A proline set in a helix is the landmark of this site on the anticodon-binding domain-containing protein from Candidatus Uhrbacteria. Around it lie nonpolar side chains, threonines and several acidic residues. The binder is a nanobody, numbered sequentially along its chain rather than by an antibody scheme.

Target sequence: MGVLIEHYAGAFPFWLAPAQVRIATVSEAFIPFATTILDQLTDAGIRAELDDSNEKVGKKIRDAATMKVPWTIVIGQKEVDGGDFKVNVFGQTEDVMIAASELVAKAVEASKFPIV

Starting nanobody: QVQLVESGGGLVQAGGSLRLSCAASESMKNMKFVGWFRQAPGPEREFVATIDPQNGPPYYRNSVKGRFTISRDNAKNTVYLQMNNMKPEDTAVYYCAAFVRKEPNKREYKRYWGQGTQVTVSS

A model of the two together, with the target as the first chain:
């Protein structure tokens, strides 16, 4: 499928991406919560990764953008307290807000091969 | 394989106090984080508090700061959650959780959960 390669210029659509979701923690304190989110995603078949490095969150976001990961989620105090996830979608200027109860379902839906 | 056993749950009136304990079957020195999650009817399991047994500083969800205190006794492989000024919204099954690095230089955590202890706060 040469058209897919040319169209995306090295960026994959969600359903084809080697890493579909990258989770970035604001600090080490959020790793326990972030790990539960990672597990929920991977248990549902989503290719997800956790950036639990001690780097600043700005660098983690830039790393995810350089890797062209379709979805990047930042986990800090607001998310631990039950707030909606702010999902950065590669190639879009505005983040998408997804409720914690809907995150896995929306990722699974995005991972489906487009059959229509 | 880590086994976690919670105790100390029960019924308490609003404004009251309870202390939860979580006994671990292995040394907590091998654990990166130990802490508490809770699950009320309906919603998913929510984070309450964690502590790094080696380096100490506890971390809390905002709704429990100032009321709950997590502590540890590494010699007894036990983590405690002191819950003061309890509110009806604290009613939940409280789960102890341990997070162990799978290998020293990998960013993978093996997670262990207790079976939970019920806490009920009546008004």

All structures and effects are computed, not measured, with each outcome drawn from a comparison of modelled interfaces. Every trial is judged against the parent sequence, the best design up to that point.

## Trial 1: F99L

Phe99, in the binder's CDR3, rests on target Pro32 and Thr35. What does F99L do?

Prediction: The substitution is predicted to be harmless, but without a gain it is not kept. Leucine touches the same residues plus target Ile31, so an aliphatic group seems adequate in this background.

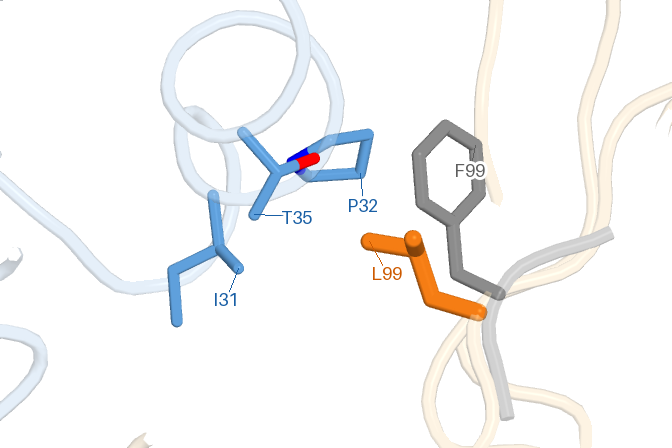
F99L beside target Ile31, Pro32 and Thr35, with the old side chain gray, the new one orange and target residues blue. Here and below, any dashes link polar atoms that lie close in one sampled model; the description keeps to bonds found in a majority of the models.

## Trial 2: R101M

CDR3 Arg101 only grazes target Asp52. Does removing its charge with R101M matter?

Prediction: Predicted binding is unchanged, and the parent sequence stays. Methionine finds no lasting partner, which suggests that the original contact contributes little.

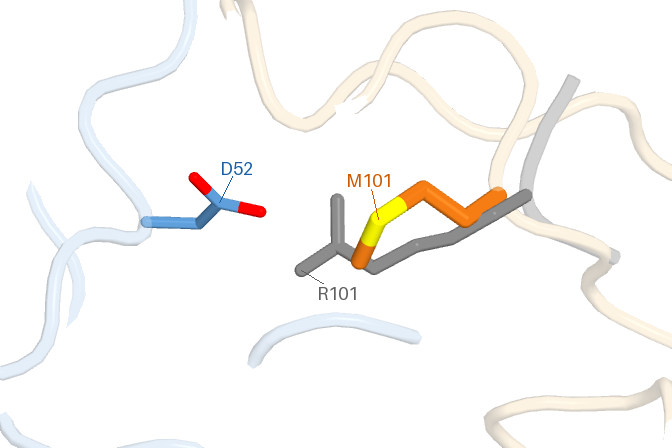
R101M near target Asp52.

## Trial 3: Y109E

CDR3 Tyr109 lies against target Ile31 and hydrogen-bonds to target Asp52. What follows from Y109E?

Prediction: This change is predicted to be harmless and is not adopted. Glutamate sits near the like charge of target Asp52, and the polar links from binder Lys32 to target Glu28 and binder Tyr59 to target Gln77 disappear. The contacts do not explain the tolerance.

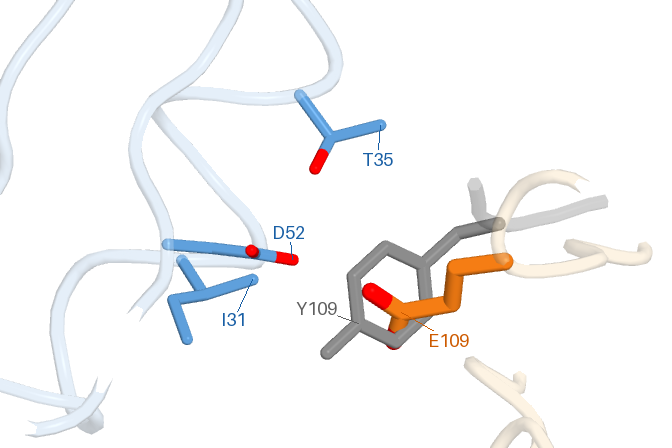
Y109E with target Ile31, Thr35 and Asp52.

## Trial 4: F33L

The binder's Phe33, in CDR1, covers target Ile31 and Pro32. How does F33L fare?

Prediction: Predicted binding is greatly reduced, so phenylalanine stays. The nanobody can no longer be placed reliably on the target. The broad ring probably supplies a packing surface that leucine cannot match.

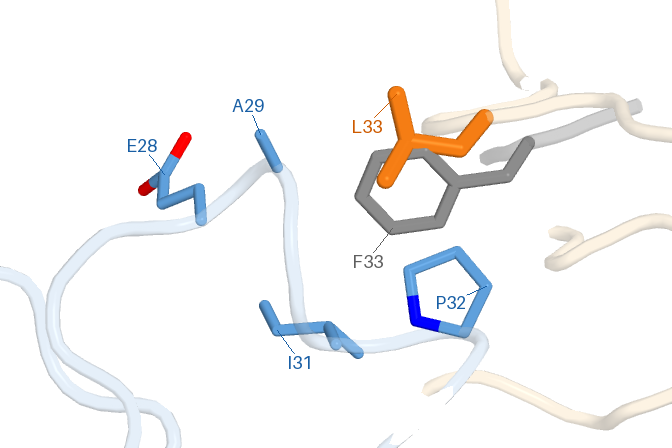
F33L with target Glu28, Ala29, Ile31 and Pro32.

## Trial 5: F99Y/R111L

In CDR3, Phe99 contacts target Pro32 and Thr35, while Arg111 touches target Thr35 and forms a salt bridge with Asp39. What is the effect of F99Y/R111L?

Prediction: The pair is predicted to be harmful and is dropped. Tyr99 shifts to target Ile31, and Leu111 meets target Pro32 and Thr35 with no salt bridge. Either substitution, or both, could be responsible.

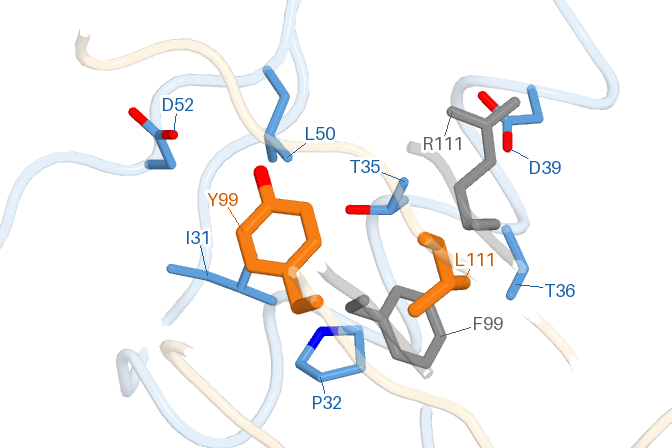
F99Y/R111L amid target residues including Ile31, Pro32, Thr35 and Asp39.

## Trial 6: R107K

CDR3 Arg107 forms a salt bridge with target Asp52 and touches Ser53 in the same loop. What happens with R107K?

Prediction: Predicted binding is unchanged, and arginine remains. Lysine only brushes those residues, so a nearby positive charge may be enough without a precise salt bridge.

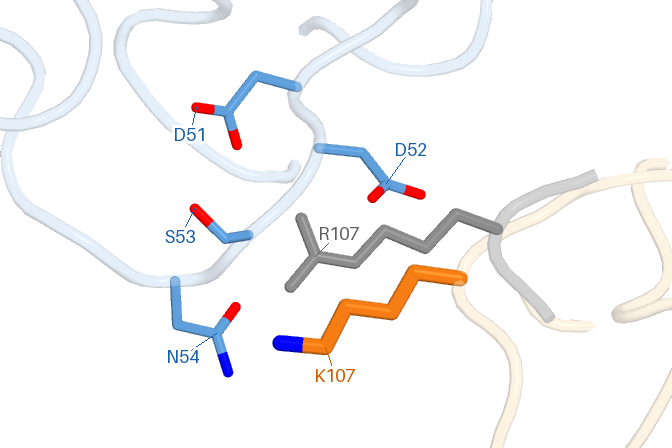
R107K beside target Asp51, Asp52, Ser53 and Asn54.

## Trial 7: D52V/Y109F

The binder's own Asp52, in CDR2, has no stable target contact, while its Tyr109 touches target Ile31 and hydrogen-bonds to target Asp52. What does D52V/Y109F do?

Prediction: Predicted binding is improved, and both substitutions enter the parent sequence. Val52 also lacks a steady partner, and Phe109 keeps target Ile31 but loses the hydrogen bond. The contacts leave the gain unexplained, and this trial cannot assign it to either change.

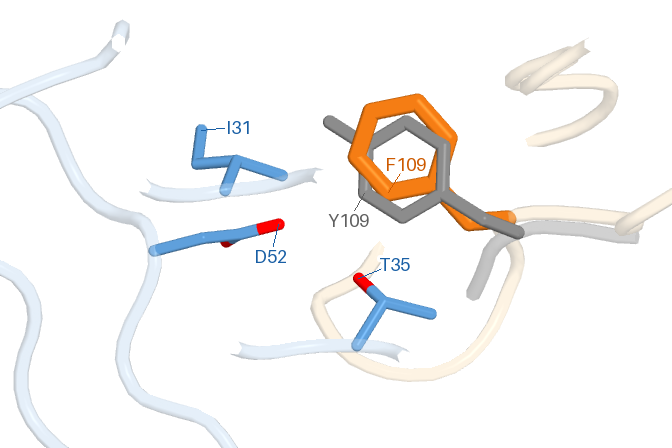
Y109F with target Ile31, Thr35 and Asp52.

## Trial 8: R111I

Binder Arg111 touches target Thr35 and pairs with the charge of target Asp39. How does R111I compare?

Prediction: The substitution is predicted to be helpful and is carried forward. Isoleucine gives up the salt bridge and settles against target Thr35 and Thr36. Its compact, beta-branched shape plausibly suits the threonine methyl groups on this helix.

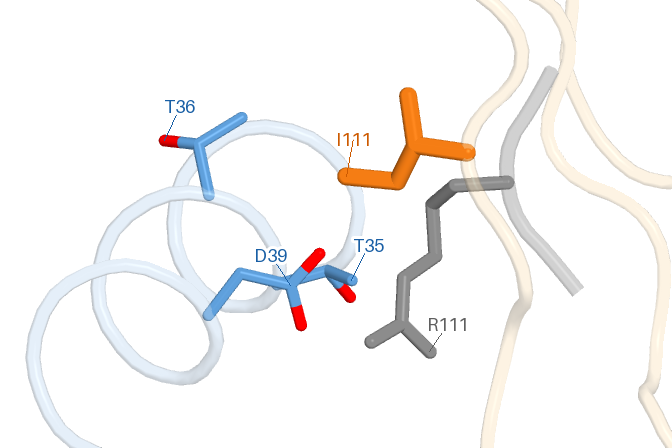
R111I against target Thr35, Thr36 and Asp39.

## Trial 9: Y59F

CDR2 Tyr59 sits among target Ala29, Phe30 and Gln77, hydrogen-bonding to the glutamine. What comes of deleting its hydroxyl with Y59F?

Prediction: Predicted binding is improved, and Phe59 joins the parent sequence. The ring loses the hydrogen bond, keeps its neighbours and adds target Val80. This largely nonpolar patch appears to reward packing more than the polar link.

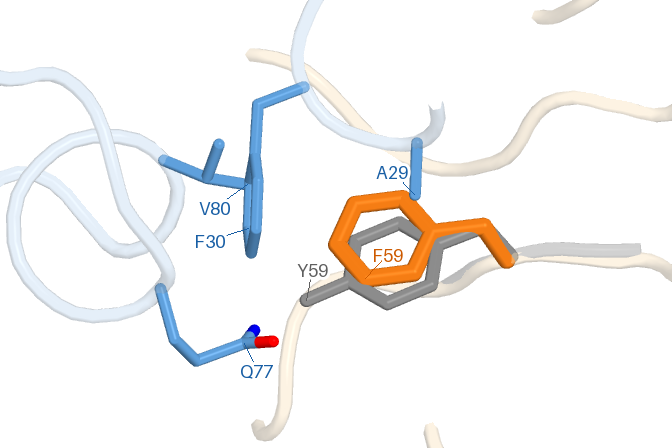
Y59F among target Ala29, Phe30, Gln77 and Val80.

## Trial 10: F59I

Binder Phe59 now spans target Ala29, Phe30, Gln77 and Val80. What is expected of F59I?

Prediction: Isoleucine is predicted to be harmful and is set aside. It holds target Ala29 and Phe30 but loses Gln77 and Val80, probably because it is too short to bridge the two helices.

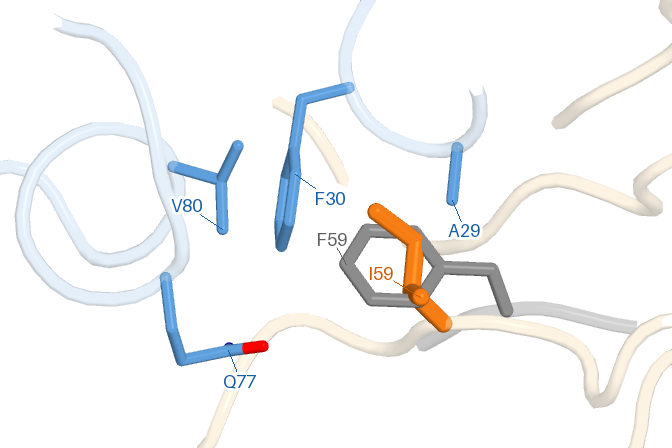
F59I with target Ala29, Phe30, Gln77 and Val80.

## Trial 11: F109Y

Binder Phe109 leans on target Ile31. Does restoring the hydroxyl with F109Y make a difference?

Prediction: The reversal leaves predicted binding unchanged, and Phe109 stays. Tyrosine touches the same target residue. This indifference suggests that D52V drove the gain in trial 7, perhaps by removing a negative charge facing an acidic target, although the background has since changed.

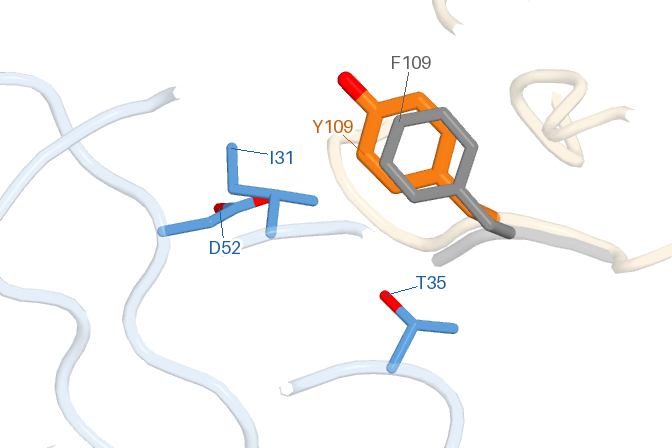
F109Y near target Ile31, Thr35 and Asp52.

## Trial 12: I111M

Binder Ile111 rests on target Thr35 and Thr36. How does the longer side chain of I111M perform?

Prediction: With methionine, predicted binding is reduced, so it is not kept. It touches both threonines and extends to target Asp39. Greater flexibility, or a nonpolar group beside a carboxylate, may account for the cost.

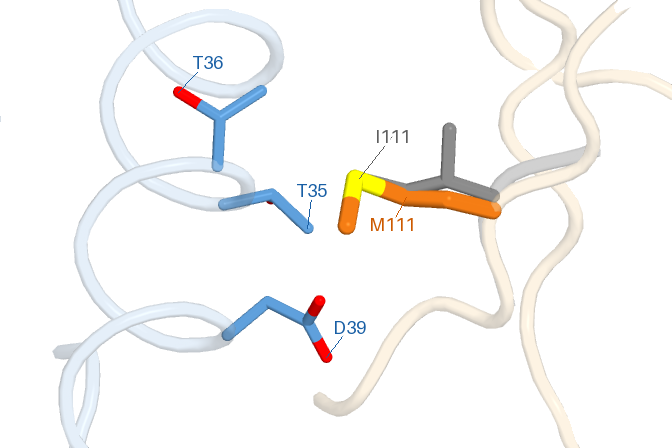
I111M beside target Thr35, Thr36 and Asp39.

## Trial 13: I111L

I111L replaces binder Ile111, still on target Thr35 and Thr36, with its isomer. What does moving the branch point do?

Prediction: It is predicted to be very harmful, and isoleucine remains. Leucine keeps target Thr36 but trades Thr35 for Asp39. Elsewhere, binder Lys32 and Phe33 lose target Glu28, and binder Glu44 loses its hydrogen bond to target Ser101. A local mismatch in shape may therefore shift the wider interface.

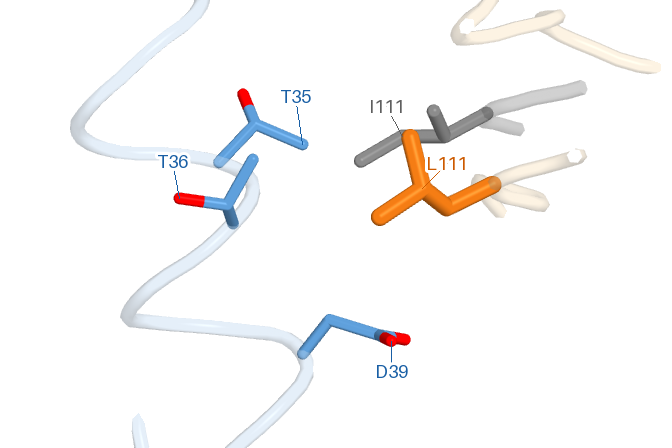
I111L with target Thr35, Thr36 and Asp39.

## Trial 14: F99L

Binder Phe99 still contacts target Pro32 and Thr35. What does F99L do in the current parent sequence?

Prediction: This time predicted binding is reduced, and the ring is retained. Leucine touches the same residues, so the contacts offer no explanation. The ring may matter more now that binder Ile111 shares target Thr35, but other positions have also changed since trial 1.

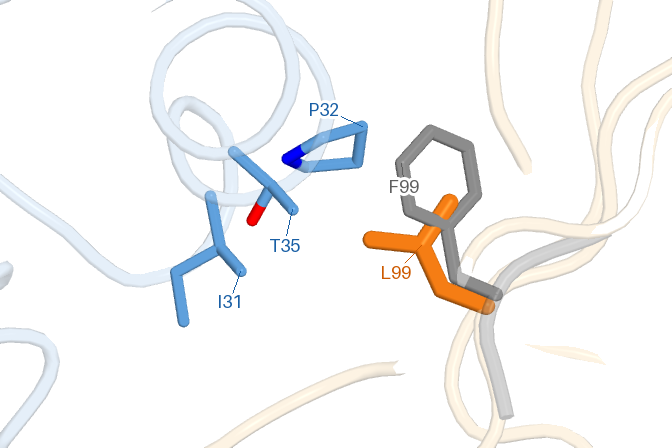
F99L against target Pro32 and Thr35.

## Trial 15: F59M

Binder Phe59 contacts target Ala29, Phe30, Gln77 and Val80. What results from F59M?

Prediction: Methionine is predicted to be harmless, though it is not adopted. It loses target Gln77 but still stretches from Ala29 and Phe30 to Val80. Reaching the valine, as neither tyrosine nor isoleucine does, seems more important than aromaticity.

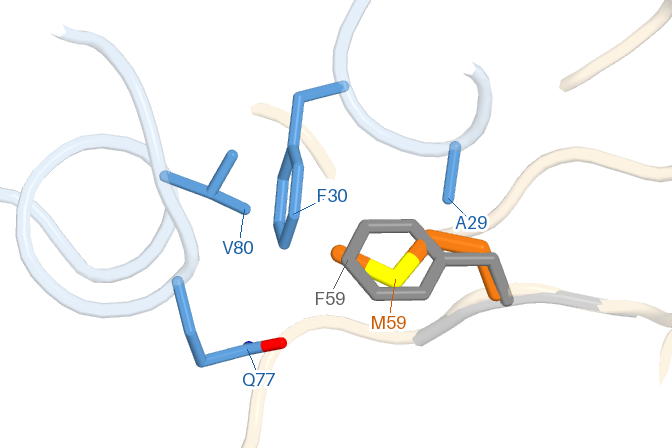
F59M among target Ala29, Phe30, Gln77 and Val80.

## Trial 16: F99E

F99E puts a carboxylate where binder Phe99 meets target Pro32 and Thr35. How does the interface respond?

Prediction: Predicted binding is sharply reduced, and the variant is discarded. No dependable arrangement of the complex emerges. Losing the ring and burying a charge against proline are the likely costs.

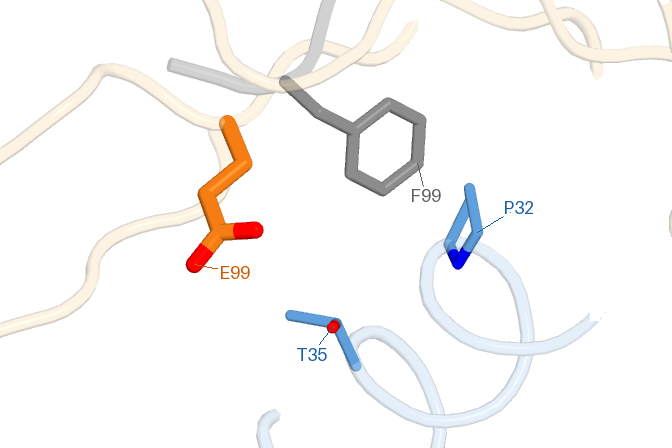
F99E near target Pro32 and Thr35.

## Trial 17: T50M

CDR2 Thr50 touches target Pro32. What does enlarging it with T50M do?

Prediction: The larger residue is predicted to be harmful, so threonine stays. Methionine still meets the proline, but binder Phe47 loses contact with target Phe33, which may reflect crowding.

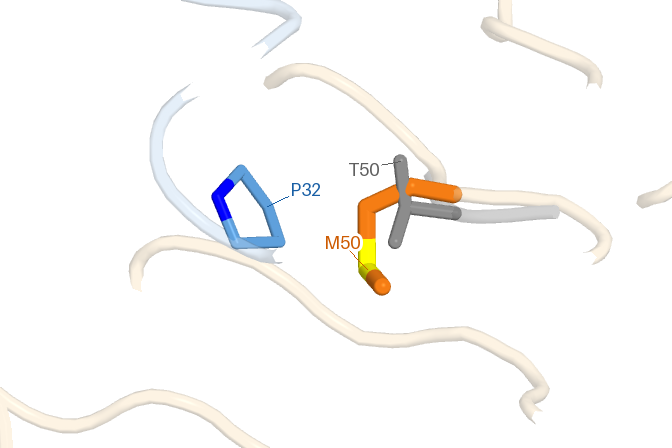
T50M beside target Pro32.

## Trial 18: R107E

Binder Arg107 now forms a salt bridge with target Asp51, touches target Asp52 and lies near the like charge of target Arg22. What follows from the charge reversal R107E?

Prediction: The reversal is predicted to be strongly harmful and is rejected. The nanobody's placement becomes uncertain. Since lysine is tolerated in trial 6, repulsion from the aspartates probably outweighs any attraction to target Arg22.

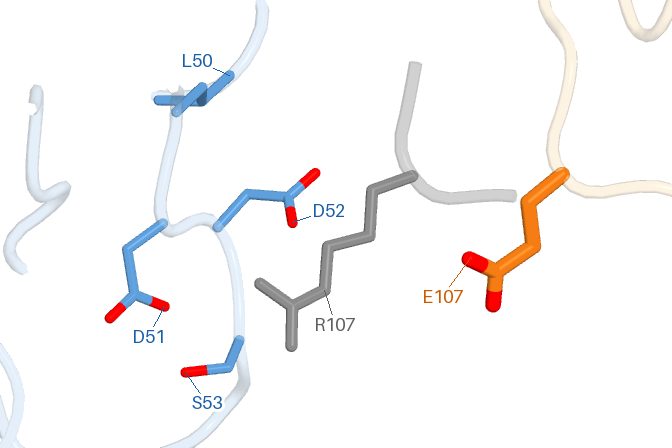
R107E, laid onto the earlier design's pose, with target Leu50, Asp51, Asp52 and Ser53.

## What the target wants

The best design carries D52V/Y59F/Y109F/R111I. Its predicted binding is greatly improved over the start, and its interface is modelled with confidence.

Final sequence: QVQLVESGGGLVQAGGSLRLSCAASESMKNMKFVGWFRQAPGPEREFVATIVPQNGPPFYRNSVKGRFTISRDNAKNTVYLQMNNMKPEDTAVYYCAAFVRKEPNKREFKIYWGQGTQVTVSS

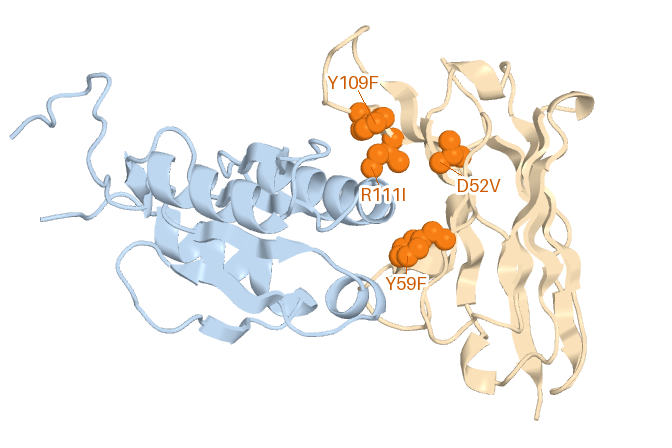
The whole final complex, with the target pale blue, the binder pale orange and side chains that differ from the start as orange spheres.

The predictions favor close nonpolar packing along the target helix bearing Pro32. On the binder, that means phenylalanine at 33 and 99, a small residue such as threonine at 50, and beta-branched isoleucine at 111. Position 59 does best with phenylalanine or methionine, which reach target Val80, and 107 with a positive charge facing the acidic loop. Valine appears preferable to aspartate at binder position 52, while 101 and 109 tolerate the changes tried. Framework residues, including Phe37, Phe47, Arg61, Asn62 and Trp113, also line the modelled interface, though their preferences are untested.

The predictions argue against glutamate at 99 or 107, leucine at 33, isoleucine at 59, methionine at 50, and leucine or methionine at 111. They also warn against assuming that a harmless substitution stays harmless: leucine at 99 is tolerated in the starting design but not in the final one.